The target is the allosteric (dimerisation) domain-containing protein of 2-isopropylmalate synthase LeuA, from an unclassified Deinococcus.

Target sequence: MRDPWSDDVRQRLEVLVRFGCEVRYSTDPDRDTTTPYSVEIYYGGERIAFEQEGDINTAAAFAYINAVARLRDLGLLISAE

Starting nanobody, numbered sequentially along the chain: QVQLQESGGGLVQAGGSLRLSCAASAAISDINDVGWYRQAPGKERAAAAAAYGKTYEVAADSVKGRFTISRDNAKNTVYLQMNSLKPEDTAVYYCAALFLTGGFRFYWGQGTQVTVSS

Modelled complex:
């Protein structure tokens, strides 16, 4: 149990996993960049979110809400329409 | 059915400030997560800032320190305070909200134009 998540991020990623998503993350220590961390979210083998940030929790936070939006657009969530 | 309506957009000079409002037709105390997205001309809509639960807030590097999210439950409104605006902040701004009541319910707002002149 050595994930890098804050409590708020972890709770939200766990919701996605229970929904059927897979979360992948990495860092590239050889890249001279302000965004060394990446987070990807997959559903059904398709990447539905990809974020790169200078902080792993920021990357995951944006990946999470983008994945929710994408799942909604795919008709997998309850929608107002 | 929940409706989200943004307001407060307009034309502002660089260095100025604007506060966007996102009024909801359902109680915003039921909002689990809120995001502010923006779409600049010729670009895809992208998240600029988000607030999760009551205390967790994130911002994209391009707006960090300049944009802040707040809520007023009595007015059923979420706000985006935008300070030190730059021409590159020019975009249509959308609020988005996730409600957990009744399952996962995610809604987009209608959008409001922000134009920052140099």
């Amino acid at each position: 149990m050595r994930d890098p998540w804050s409590d708020d991020v972890r709770q939200r990623l766990e919701v996605l996993v229970r929904f059927g998503c897979e979360v992948r993350y990495s860092t590239d220590p050889d890249r001279d960049t302000t965004t060394p961390y990446s987070v990807e979210i997959y559903y059904g083998g398709e990447r539905i979110a990809f974020e790169q940030e200078g902080d792993i929790n920021t990357a995951a936070a944006f990946a999470y809400i983008n994945a929710v939006a994408r799942l909604r657009d795919l008709g997998l969530l309850i929608s107002a329409e | 059915q929940v409706q989200l309506q943004e307001s407060g957009g307009g034309l502002v000079q660089a260095g100025g400030s604007l506060r966007l409002s996102c009024a909801a037709s359902a109680a915003i105390s039921d909002i689990n997560d809120v995001g502010w997205y923006r779409q600049a001309p010729g670009k895809e809509r992208a998240a600029a800032a988000a607030a999760y639960g009551k205390t967790y807030e994130v911002a994209a590097d391009s707006v960090k320190g300049r944009f802040t999210i707040s809520r007023d439950n009595a007015k059923n409104t979420v706000y985006l305070q935008m300070n030190s605006l730059k021409p590159e902040d020019t975009a249509v701004y959308y609020c988005a909200a996730l409600f957990l009541t009744g399952g996962f319910r995610f809604y987009w707002g209608q959008g409001t134009q922000v134009t920052v002149s140099s």

All structures and binding effects described here are predicted by computation, and none has been measured.

The prediction for Y52M+G53P, both in the nanobody's CDR2, is a large loss in affinity. Y52 lies against target R12, A61, Y64 and I65 and hydrogen bonds to the backbone of A61. Methionine gives up that bond and the I65 contact, and framework Y37 loses its hydrogen bond to target N66. Proline, like the glycine before it, only grazes R12, but it restricts the backbone and may distort the loop. Either mutation could be responsible, and the starting design remains the current lead.

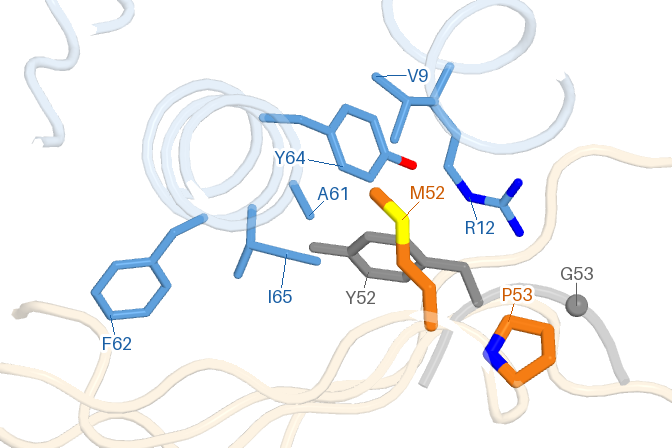
Y52M+G53P near target R12, A61, Y64 and I65, with old side chains in gray, new ones in orange and target residues in blue. Here and below, any dashes link polar atoms that lie close in one sampled model; the text goes by what most predictions agree on, which may be fewer bonds.

Relative to the current lead, N32A+A59I is predicted to disfavor complex formation. In CDR1, N32 brushes target R12 and Y64, whereas alanine makes no lasting contact. In CDR2, position 59 stays at the margin of target T58 and F62 with either side chain. These small changes do not explain the decline.

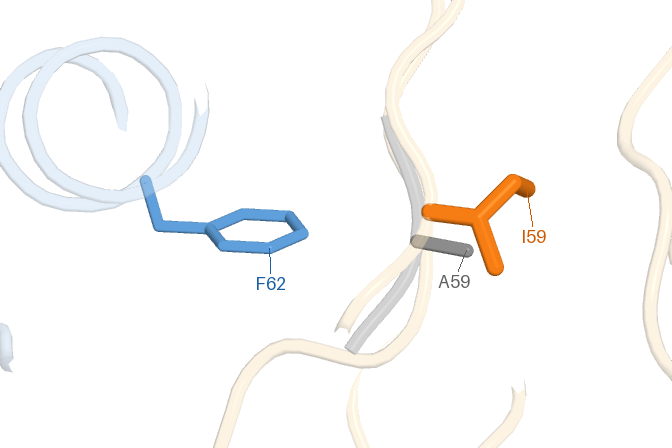
A59I beside target F62.

In silico, the G103Q mutant's affinity is on par with that of the current lead. Glutamine turns a glancing contact between CDR3 and target I78 into a fuller one. Covering more of this target loop apparently brings little by itself, and the mutation is not kept.

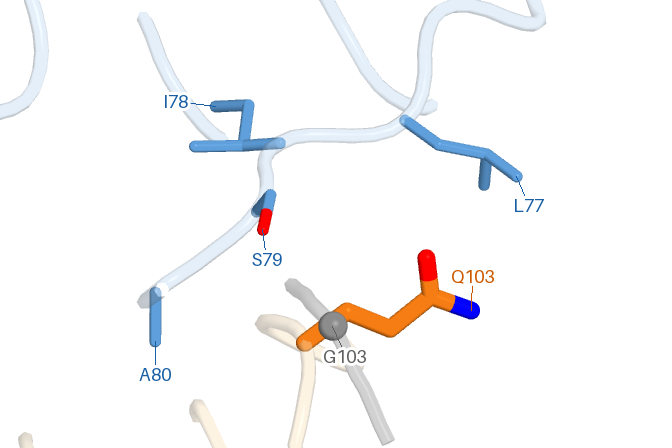
G103Q with target L77, I78, S79 and A80.

For R105I, the computed result is a loss in affinity. Neither side chain at this CDR3 position holds a steady contact with the target, yet binder D33 loses its packing against target R12. The effect may be indirect, through loop shape or the removal of a positive charge.

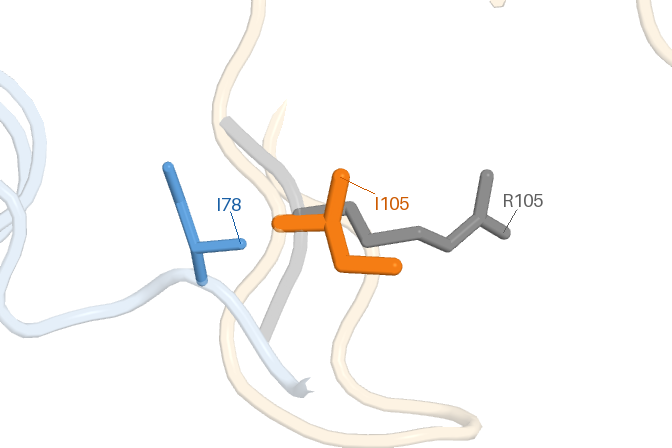
R105I near target I78.

Compared with the current lead, D33M is expected to disfavor complex formation strongly. In CDR1, D33 forms a salt bridge with target R12 and a hydrogen bond with Y64, while resting against both. Methionine cannot replace the carboxylate's charge pairing, which is a plausible cause. The mutant cannot be placed reliably on the target, so its new contacts are unknown.

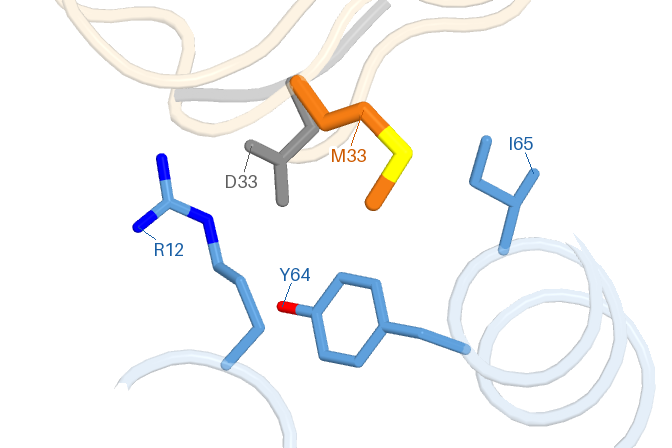
D33M with target R12, Y64 and I65.

The modelled affinity of the CDR2 mutant A50E+Y56N falls below that of the current lead. Glutamate reaches target A61, F62 and I65, where alanine only skims F62. Asparagine trades the tyrosine's packing against target D8 and V9 for a hydrogen bond to D8. Binder Y52 also loses its hydrogen bond to target A61, and Y37 its bond to N66. A charge on a nonpolar patch and the loss of an aromatic ring could each be costly.

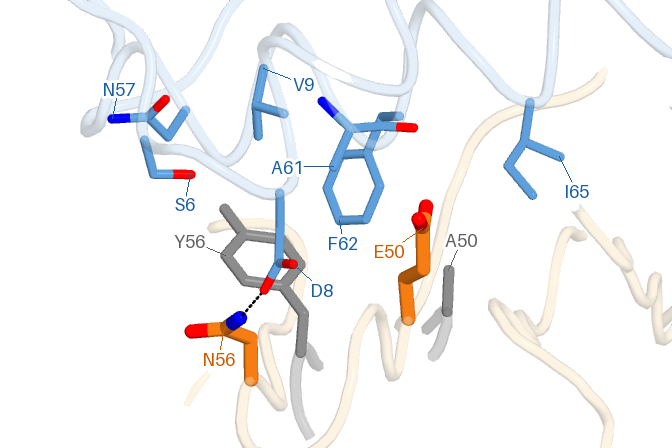
A50E+Y56N with target D8, V9, A61, F62 and I65.

Y56P+G102S gives a large predicted loss in affinity, and no dependable bound arrangement emerges. Proline removes the ring that covers target D8 and V9 and constrains the CDR2 backbone. G102 has no stable target contact, though serine could limit the shapes available to CDR3. The two effects cannot be separated.

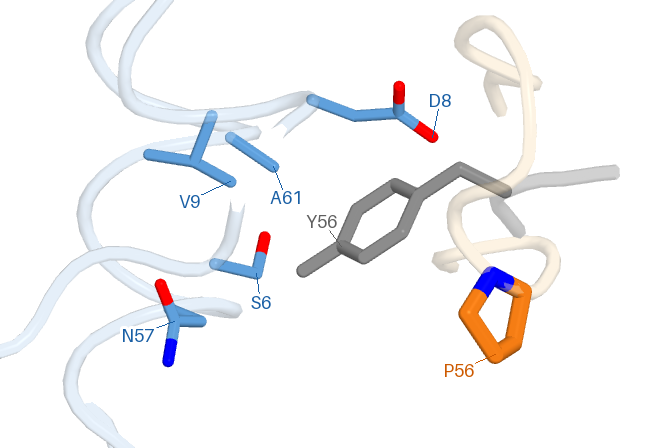
Y56P with target S6, D8, V9, N57 and A61.

Set against the current lead, Y52I is predicted to favor complex formation. Isoleucine keeps the contacts with target R12, A61, Y64 and I65 and adds D8, although the hydrogen bond to A61 is gone. Nearby, binder A50 settles against target F62, and Y56 extends to S6 and N57. A compact, branched side chain may let CDR2 seat more closely. The tyrosine's hydrogen bond is evidently dispensable, so its loss alone is unlikely to explain the Y52M+G53P result. This mutant becomes the current lead.

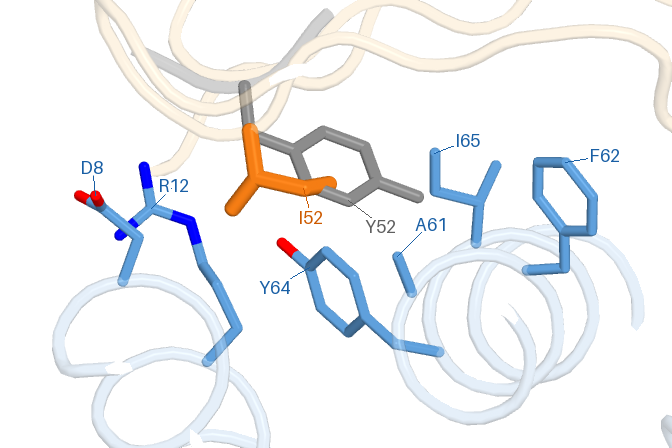
Y52I among target D8, R12, A61, F62, Y64 and I65.

In silico, A59V+F106S matches the current lead in affinity. Position 59 remains peripheral, but serine abandons the contacts of CDR3's F106 with target I65, V68, A69 and R72. The nanobody shifts: its A47 and A50 leave target F62, while its Y37 and E44 find new contacts at I65, A69 and R70. These may offset the losses, so the tie does not show that F106 is idle in the original arrangement. Neither mutation is kept.

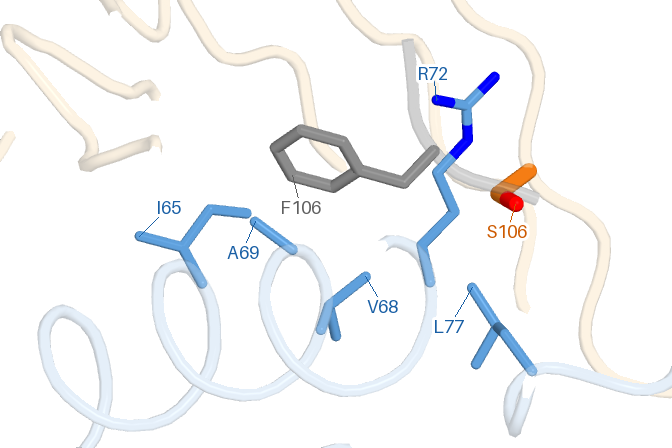
F106S with target I65, V68, A69, R72 and L77.

The prediction for V58T+F104I is a gain in affinity. Threonine is close to valine in shape and preserves CDR2's packing against target T58 and F62, while adding a hydrogen bond to target T58. In CDR3, isoleucine retains target F19, V68 and L77 but gives up V15, L16 and a backbone hydrogen bond to S79. Binder T55 and Y56 also gain hydrogen bonds to target D8, and Y56 gains one to the backbone of target T58. The richer polar network may account for the gain, though neither mutation is tested alone. Both join Y52I in the current lead.

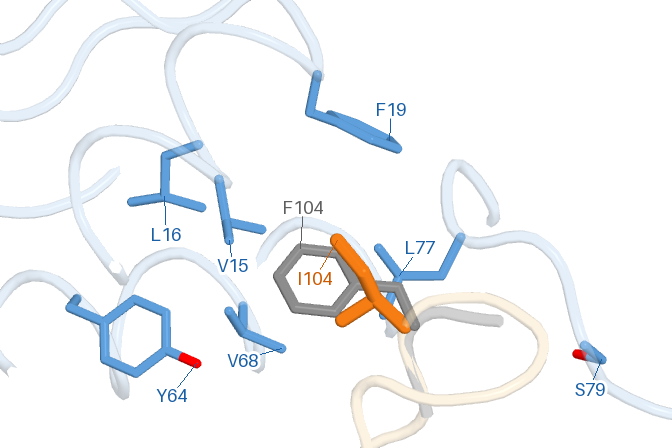
F104I with target V15, L16, F19, V68, L77 and S79.

Relative to the current lead, N32Q+T55K leaves predicted complex formation essentially unaffected. Glutamine, like asparagine, only grazes target R12. Lysine keeps the backbone hydrogen bond from CDR2 to target D8 but loses the side-chain one, and it forms no salt bridge despite the opposite charges. The threonine hydroxyl appears replaceable, and the current lead stands.

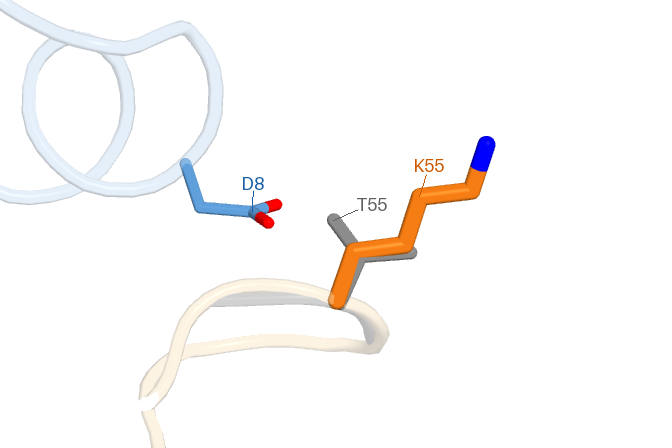
T55K beside target D8.

The computed affinity of Y56F is level with that of the current lead. Phenylalanine still covers target S6, D8, V9 and N57 and keeps the backbone hydrogen bond to D8, losing only the bond to the backbone of target T58. This suggests that the ring matters more than its hydroxyl, consistent with the declines of the double mutants carrying N or P here. Tyrosine stays.

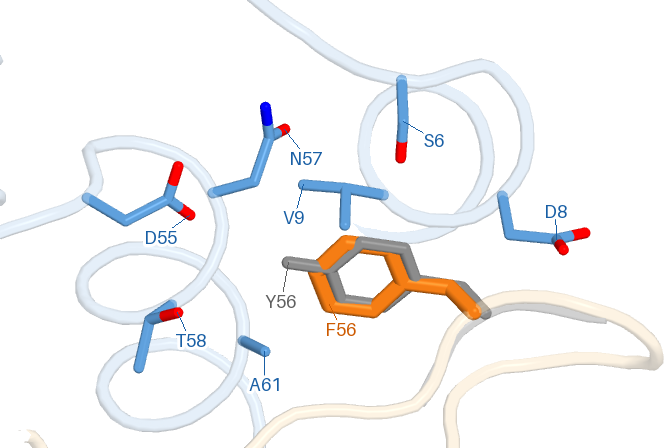
Y56F with target S6, D8, V9, N57 and T58.

For V34S+A59L, no real difference in affinity is expected. Position 34 in CDR1 only skims target I65, and position 59 remains at the edge of target T58 and F62. Binder Y56 loses its hydrogen bond to target T58, and binder T58 its packing against F62, at no evident net cost. Neither mutation is adopted, and no mutant with a larger side chain at 59 has shown an advantage.

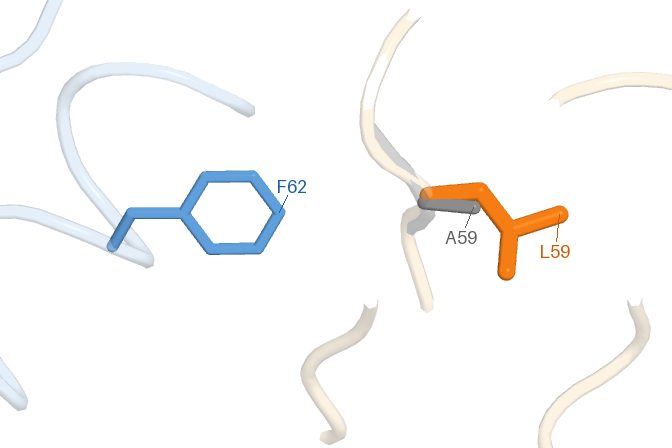
A59L beside target F62.

Compared with the current lead, N32W neither favors nor disfavors the modelled complex. Tryptophan lies against target R12, a common partner for aromatic rings, and its backbone hydrogen bonds to that residue. Meanwhile, binder Y37 loses its packing against target N66, and binder T58 against F62. The gains and losses may cancel, and N32 is retained.

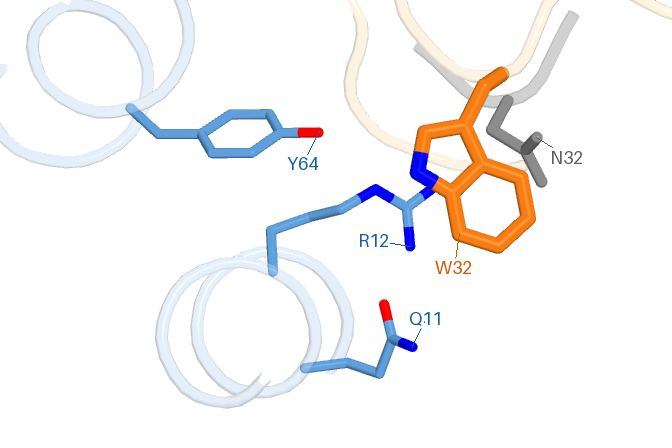
N32W with target Q11, R12 and Y64.

In silico, D33E is on par with the current lead in affinity. Glutamate preserves the salt bridge to target R12 and the hydrogen bond to Y64, and its extra methylene comes with an added I65 contact. The site seems to tolerate a longer side chain that still carries a carboxylate. With no gain, D33 stays.

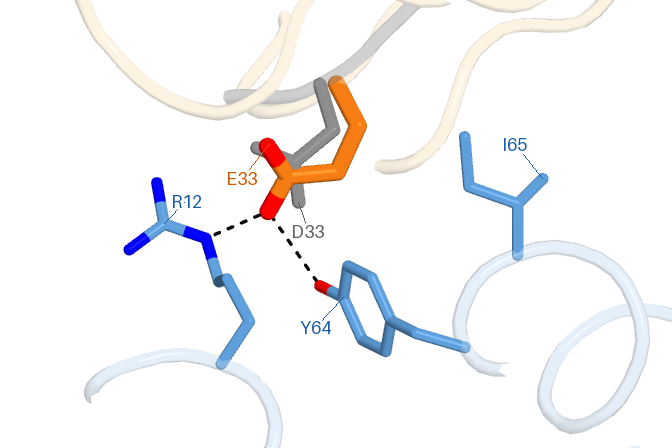
D33E with target R12, Y64 and I65.

G35A+G53S brings no appreciable change in predicted affinity. Alanine makes fuller contact with target I65, and serine hydrogen bonds to target D8. However, binder Y56 loses its contact with target S6 and its hydrogen bonds to D8 and T58. The mutant appears to exchange one set of interactions for another and is not carried forward.

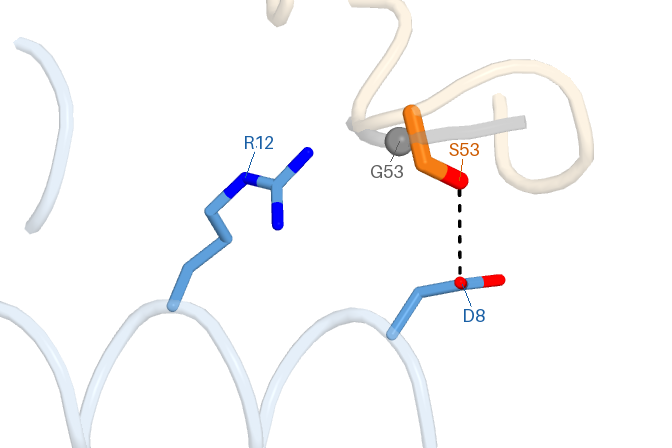
G53S with target D8 and R12.

Against the current lead, V34Y+L100G is expected to leave complex formation about the same. Even tyrosine at position 34 only brushes target I65. Glycine removes the contact of CDR3's L100 with target R12, and binder I52 loses R12 and A61. Neighboring F99 now meets target R12 and V15, which may compensate. The current lead is unchanged.

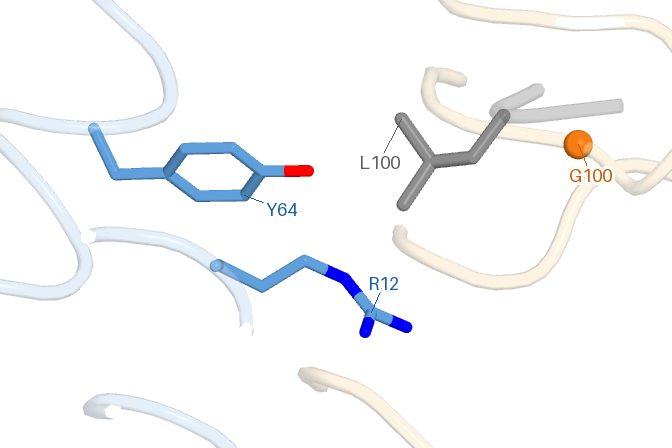
L100G with target R12 and Y64.

The modelled affinity of D33L drops far below that of the current lead. Leucine contacts target Y64 and I65 but forms neither the salt bridge to R12 nor the hydrogen bond to Y64, and binder I52 loses contact with Y64 and I65. With methionine also strongly disfavored and glutamate tolerated, the likely requirement at position 33 is a carboxylate.

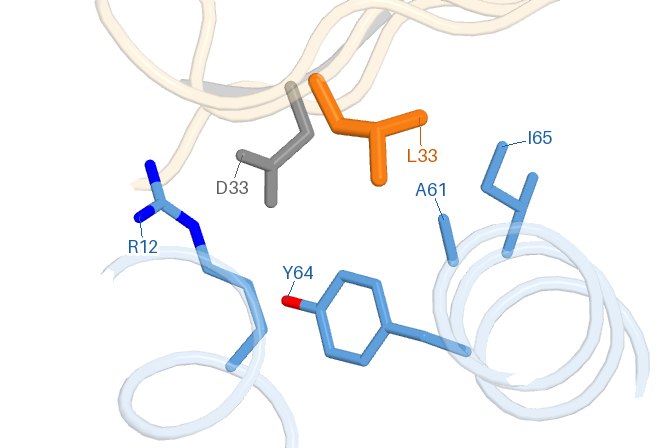
D33L with target R12, A61, Y64 and I65.

The best design overall carries Y52I+V58T+F104I. It is predicted to bind far better than the starting nanobody, and its interface is modelled with confidence.

Final sequence: QVQLQESGGGLVQAGGSLRLSCAASAAISDINDVGWYRQAPGKERAAAAAAIGKTYETAADSVKGRFTISRDNAKNTVYLQMNSLKPEDTAVYYCAALFLTGGIRFYWGQGTQVTVSS

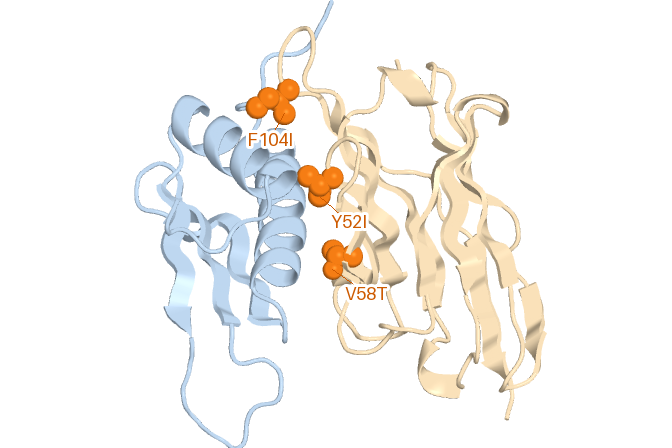
The whole final complex, with the target in pale blue, the nanobody in pale orange and the side chains that differ from the start as orange spheres.

Against this largely helical site, the predictions favor an acidic anchor amid well-fitted nonpolar contacts. The clearest preference is for D or E at binder position 33, pairing with target R12 and Y64. In CDR2, they favor isoleucine at 52 against target A61, Y64 and I65, and an aromatic ring at 56 over D8 and V9. Threonine at 58, which hydrogen bonds to target T58, and isoleucine at 104, which meets F19, V68 and L77, are supported as a pair.

The modelled interface also rests on binder A47, A50 and A60 around target F62, Y37 bonded to target N66, and L98 and F106 against target I65 and V68. Of these, Y37, A47, A60 and L98 are never varied, and the mutant lacking F106 adopts a shifted arrangement.

The predictions argue most firmly against a hydrophobic replacement at binder position 33, and also against R105I. Proline at 53 or 56, glutamate at 50 and asparagine at 56 warrant caution, although each appears only in a double mutant. Extra bulk at binder positions 32, 34, 59 and 103 brings no predicted benefit in these mutants, even where it adds contact with the target.